The target is a toxin of the RelE/ParE family, from a type II toxin-antitoxin system of Lachnospiraceae. The site comprises an exposed strand near its N-terminus and the neighbouring helices, where hydrophobic side chains lie among charged ones.

Target sequence: MLNVDFYHKSNGECSVREYLDSLTPKLRTKMLRSIMLLEEFGTGLRMPYSGAIGDGIFELRSIVGNDITRVLYFFVEGNTAILTNGFTKKTQKTPAGKIKKANLYRTDYYMKNNSKE

The starting design, a 92-residue minibinder: RRFEERVRRFSISGYDIEITVRPSKEIKPPRFRSSGNRLRGTRYFEFNGKRYVVTAEFKPKDGSKLDSEDRFIRSLFLGFSDMVFDDVVKRR

The binder's Ser13 forms a backbone hydrogen bond with the target's Val4, while its Phe10 and Ile12 rest on the target's Met36, Phe6 and Ile35. A binder helix adds Phe72, Phe80 and Met83, flanked by salt bridges to the target's Arg17 and Arg33. All structures and outcomes here come from computation, not from experiment.

## Candidate 1: F10N and D82S

With F10N and D82S, predicted engagement with the target fades. In the starting design, the binder's Phe10 lies against the target's Met36, and its helical Asp82 against Thr29. The variant cannot be placed reliably. Losing an aromatic ring beside methionine is a plausible cost, but either replacement could be responsible, and neither is kept.

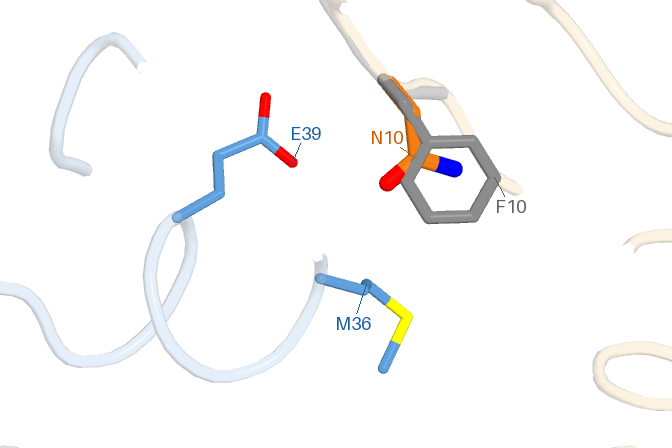
F10N beside the target's Met36 and Glu39, with the variant laid onto the earlier pose, the old side chain gray, the new one orange and target residues blue. Only one of the repeated predictions is pictured each time, with dashes for its possible hydrogen bonds; only those that persist from model to model count as bonds in the text.

## Candidate 2: M83L

The M83L variant is predicted to bind much more strongly. On the binder's helix, Met83 touches the target's Arg33 and Met36; leucine keeps both and adds Thr29 and Leu32. The binder's Phe80 also reaches Met36, although its Ser75 loses a hydrogen bond to Asp21. The compact, branched side chain probably seats the helix more snugly. M83L is carried forward.

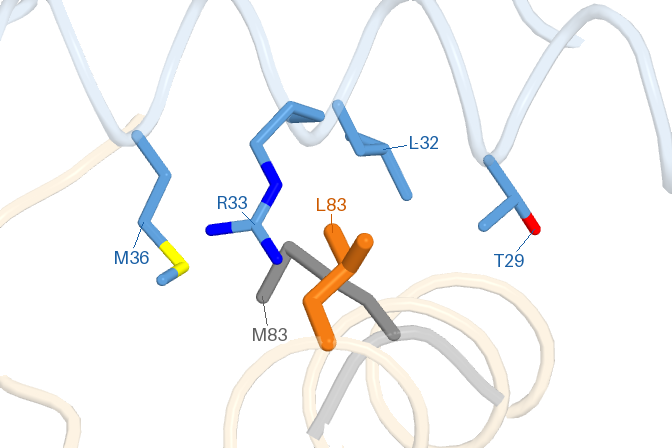
M83L among the target's Thr29, Leu32, Arg33 and Met36.

## Candidate 3: F72I

F72I gives a far worse predicted binder than the best design so far. Phe72, early in the binder's helix, lies against the target's Arg17 and Leu20, whereas the isoleucine variant finds no dependable pose. Hydrophobicity alone seems insufficient here, perhaps because isoleucine lacks the ring's reach and flat face. Phe72 stays.

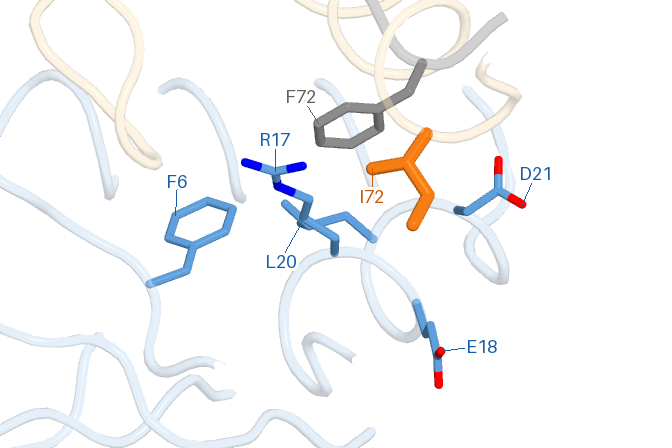
F72I near the target's Phe6, Arg17, Leu20 and Asp21.

## Candidate 4: F80S and L83D

With F80S and L83D in place, the binder is expected to bind far worse. Its Phe80 and Leu83 together cover the target's Leu32 and Met36, and without them no convincing complex emerges. Serine and aspartate are poor partners for such a nonpolar patch, though their separate effects are unknown. Both are discarded.

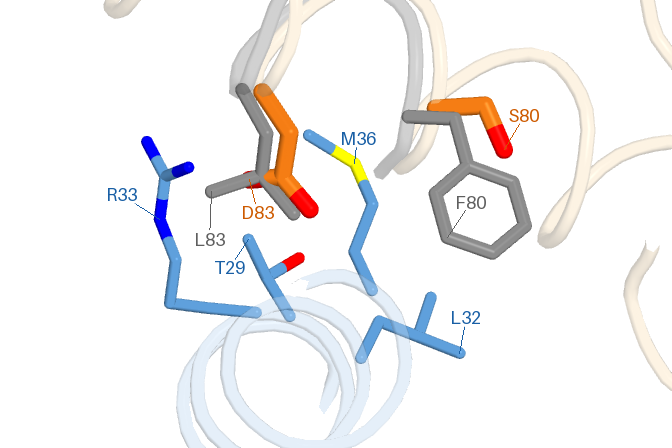
F80S and L83D, laid onto the earlier pose, facing the target's Thr29, Leu32, Arg33 and Met36.

## Candidate 5: L83Y

With L83Y, modelled engagement falls sharply. The binder's Leu83 nestles among the target's Thr29, Leu32, Arg33 and Met36, but tyrosine leaves the binder's position uncertain. The large, rigid ring may not fit between the two helices. Leucine is retained.

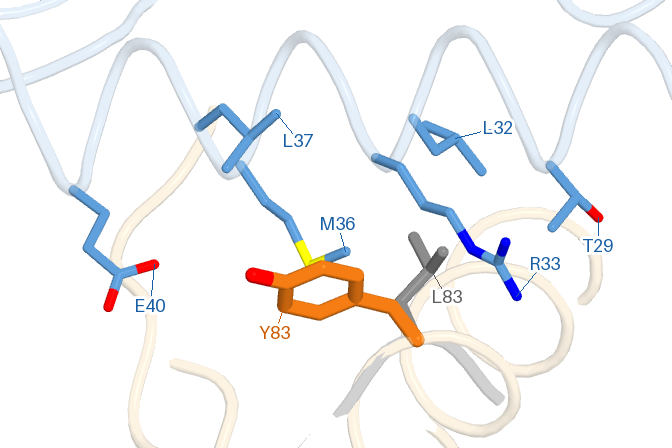
L83Y with the target's Thr29, Leu32, Arg33, Met36, Leu37 and Glu40.

## Candidate 6: S13M

Overall, the S13M variant is predicted to bind about as well as the best design so far. In this binder loop, methionine preserves serine's backbone hydrogen bond to the target's Val4 and its contact with Phe6, and also reaches Ile35. The extra nonpolar contact brings no evident benefit, so the replacement is not kept.

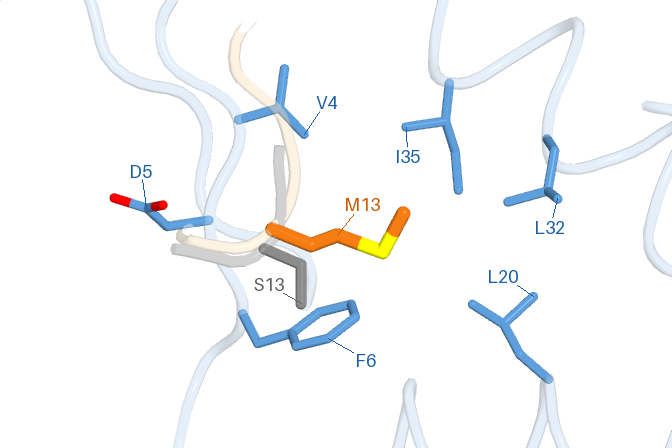
S13M near the target's Val4, Asp5, Phe6 and Ile35.

## Candidate 7: F10M and L83Q

F10M with L83Q yields a binder computed to be about as good as the best design so far. On the binder's first strand, Met10 touches the target's Met36 and Glu39, just as Phe10 does. Gln83 keeps Arg33 and Met36 but gives up Thr29 and Leu32. Meanwhile the binder's Arg8 gains a salt bridge to Glu39, and its Ser11 a hydrogen bond to Asn3. These gains may offset the lost packing. Neither replacement is adopted.

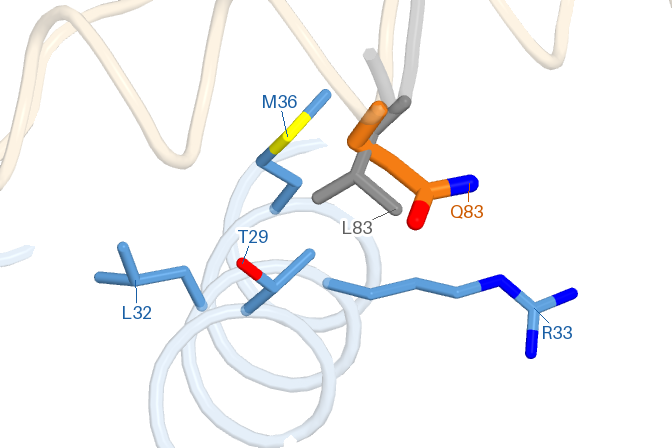
L83Q among the target's Thr29, Leu32, Arg33 and Met36.

## Candidate 8: L76K and L83M

Carrying L76K and L83M, the binder is expected to bind much less well, and it has no reliable pose. The first replacement puts a charge where the binder's Leu76 meets the target's Leu32. The second undoes the earlier change at position 83. Methionine there still allows a complex in the starting design, so lysine may add a penalty of its own. Both leucines stay.

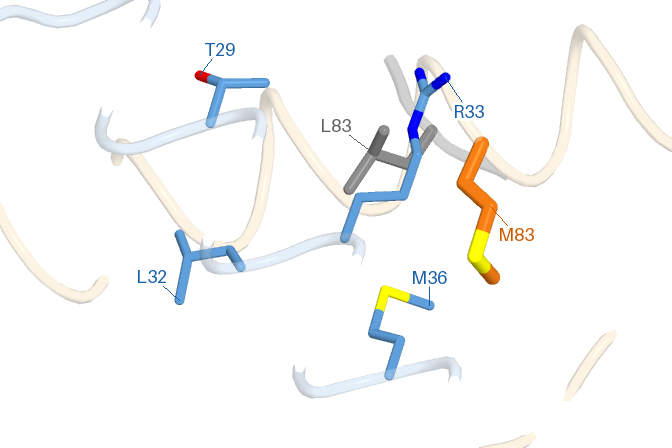
L83M facing the target's Thr29, Leu32, Arg33 and Met36.

## Candidate 9: L83F

With L83F, predicted engagement drops steeply. Leucine's fit against the target's Thr29, Leu32, Arg33 and Met36 gives way to an uncertain pose. Since phenylalanine fares like tyrosine, the ring's bulk is a likelier difficulty than the hydroxyl group. The replacement is dropped.

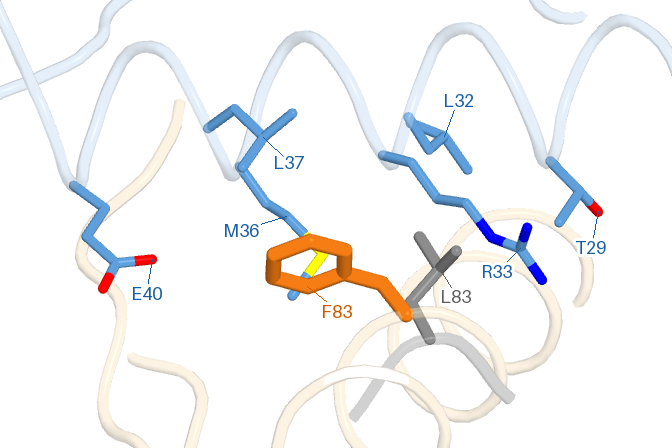
L83F with the target's Thr29, Leu32, Arg33, Met36, Leu37 and Glu40.

## Candidate 10: S13D

The S13D variant is predicted to bind more strongly. Aspartate keeps serine's contacts with the target's Val4 and Phe6, and adds hydrogen bonds to His8 and the Phe6 backbone, plus a salt bridge to Arg17. These partners apparently outweigh the nearby negative charge of the target's Asp5. Unlike methionine, a carboxylate can use the hydrogen bond donors around this loop. S13D is carried forward.

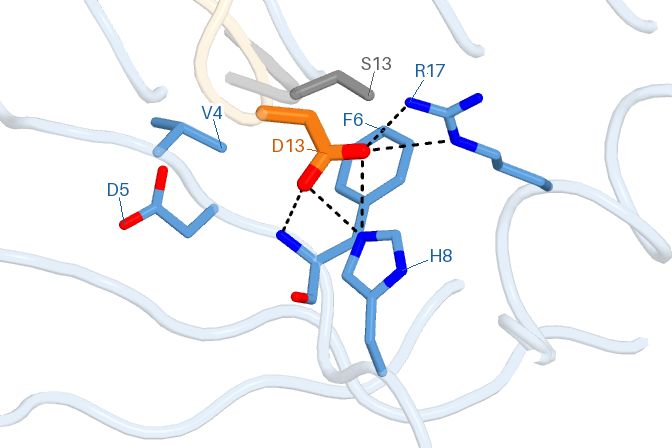
S13D beside the target's Val4, Asp5, Phe6, His8 and Arg17.

## Candidate 11: F72M

F72M makes a far worse predicted binder than the best design so far. The binder's Phe72 now spans the target's Phe6, Arg17 and Leu20, while methionine holds only Arg17. Farther along the binder's helix, Phe80 loses Met36 and Leu83 loses Leu32, although Ser75 regains its hydrogen bond to Asp21. The ring may therefore help position the whole helix, and it stays.

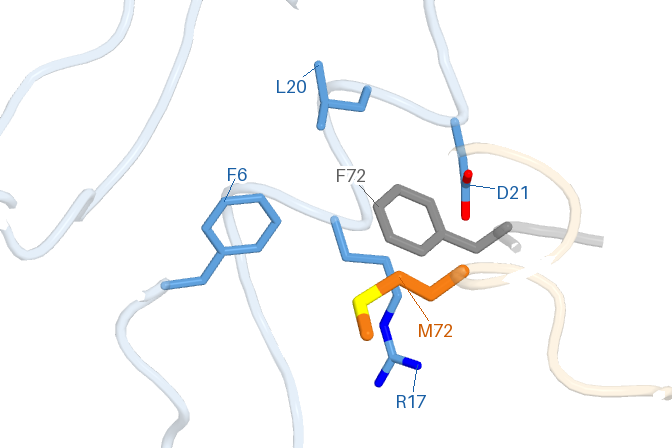
F72M near the target's Phe6, Arg17, Leu20 and Asp21.

## Candidate 12: F72Y and V84Y

With F72Y and V84Y, the binder is expected to bind far worse. Its Tyr72 keeps the target's Arg17 but loses Phe6 and Leu20, and position 84 makes no lasting contact as valine or tyrosine. The binder's Arg8 gains a salt bridge to Glu39, while its Ser11 loses a backbone hydrogen bond to that residue. A hydroxyl may be unwelcome near Phe6 and Leu20, though an indirect effect of V84Y remains possible. Neither is kept.

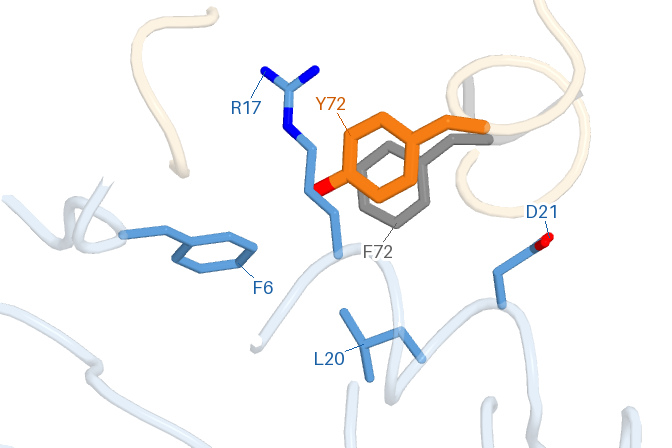
F72Y near the target's Phe6, Arg17, Leu20 and Asp21.

## Candidate 13: R9M and S75E

With R9M and S75E, modelled engagement holds roughly steady. The binder's strand residue Arg9 only grazes the target's Met1, and methionine makes no lasting contact. On the binder's helix, Ser75 rests against the target's Arg28; glutamate adds a salt bridge to it but also lies against Asp21. Attraction and repulsion may cancel, and the pair is not adopted.

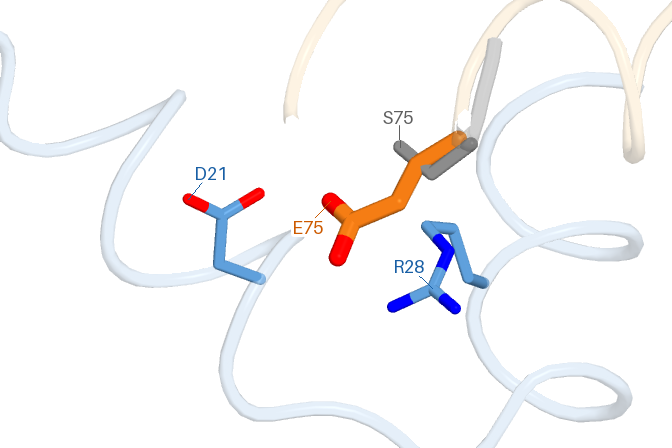
S75E with the target's Asp21 and Arg28.

## Candidate 14: P60A and D86E

Together, P60A and D86E are predicted to strengthen binding. Position 60, on a binder strand, has no steady contact with the target before or after. Asp86 on the helix has none either, but the longer glutamate forms a salt bridge with the target's Arg33. That extra reach is the visible explanation, although removing proline could also affect the binder's fold. Both are carried forward.

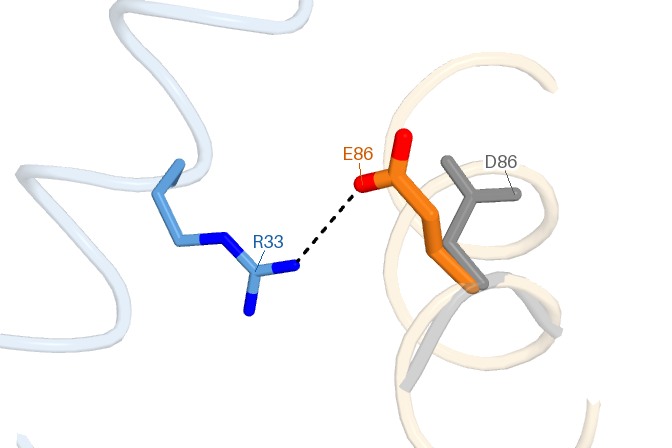
D86E with the target's Arg33.

## Candidate 15: F80M

F80M produces a far worse predicted binder than the best design so far. The binder's Phe80 covers the target's Leu32 and Met36, whereas methionine merely brushes Leu32. The binder's Ile12 also slips away from Val4 and Glu39. A slender, flexible chain seems unable to fill the ring's space, so the replacement is rejected.

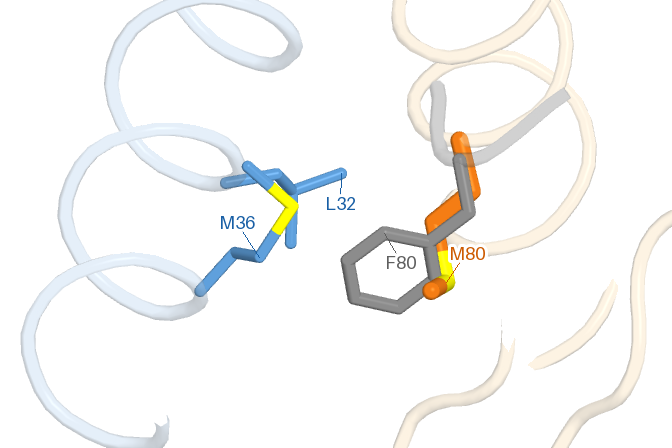
F80M beside the target's Leu32 and Met36.

## Candidate 16: S75F and F80L

With S75F and F80L, the binder is expected to bind less well. Its Phe75 adds the target's Leu32 to the existing Arg28 contact, and Leu80 retains Leu32 and Met36. The binder's first strand, however, changes partners: Ile12 loses Val4 and Ile35, and Ser11 trades its hydrogen bond to Glu39 for one to Asn3, while Arg8 pairs with Glu39. This rearrangement may be the cost, but it cannot be assigned to either replacement. Neither is kept.

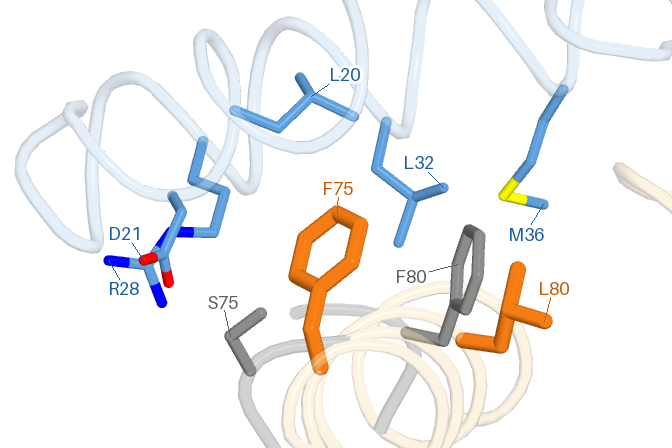
S75F and F80L with the target's Leu20, Asp21, Arg28, Leu32 and Met36.

## Candidate 17: S75N and F80Y

With S75N and F80Y, predicted engagement strengthens. The binder's Asn75 keeps the target's Arg28 and hydrogen bonds to Asp21, which a neutral amide can do without glutamate's repulsion. Tyr80 keeps a ring on Leu32 but loses Met36. Elsewhere in the binder, Gly79 gains a backbone hydrogen bond to Thr29, Phe72 reaches Asp21 and Asp13 settles against His8, while Ile12 loses Val4 and Glu39, and Leu83 loses Thr29. The new polar contacts may explain the gain, though the replacements are not tested separately. Both are kept.

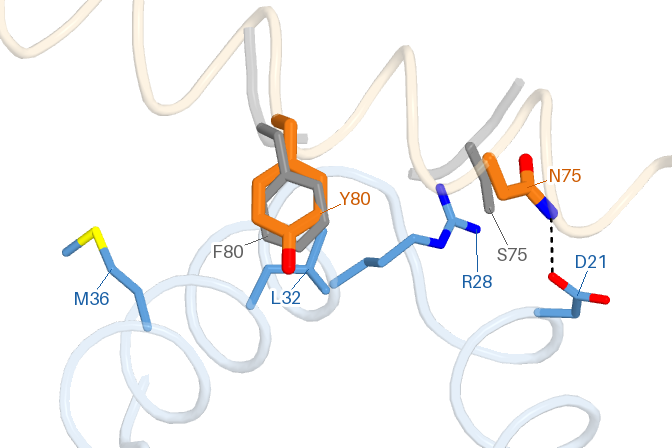
S75N and F80Y with the target's Asp21, Arg28, Leu32 and Met36.

## What the predictions favor

Candidate 17 is the best design overall, carrying S13D, P60A, S75N, F80Y, M83L and D86E. Its modelled interface is confident, and it is predicted to bind far better than the starting design.

Final sequence: RRFEERVRRFSIDGYDIEITVRPSKEIKPPRFRSSGNRLRGTRYFEFNGKRYVVTAEFKAKDGSKLDSEDRFIRNLFLGYSDLVFEDVVKRR

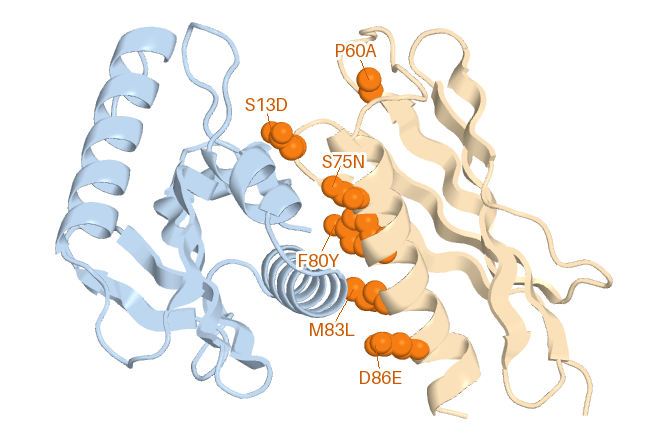
The final complex, with the target pale blue, the binder pale orange and side chains that differ from the start as orange spheres.

The predictions favor closely fitted hydrophobic side chains along the binder's helix. Position 72 does best with phenylalanine against the target's Phe6, Arg17 and Leu20. The target's Leu32 is best served by leucine at binder positions 76 and 83 and an aromatic ring at 80. On the binder's first strand, Phe10 and Ile12 cover the target's Met36, Phe6 and Ile35.

Around this core, the models favor polar groups matched to their neighbours: aspartate at binder position 13 for the target's His8 and Arg17, with its backbone paired to Val4; asparagine at 75 for Asp21; and Glu86 alongside Asp87 for Arg33. The support for Asn75, Tyr80 and Glu86 comes only from paired replacements.

The changes to avoid are replacing the ring at 72 or 80 with an aliphatic chain, putting a ring at 83, and probably adding a hydroxyl at 72 or a charge against the target's Leu32. Extra contacts alone do not ensure stronger predicted binding, particularly when they bring like charges together or come at the expense of packing elsewhere.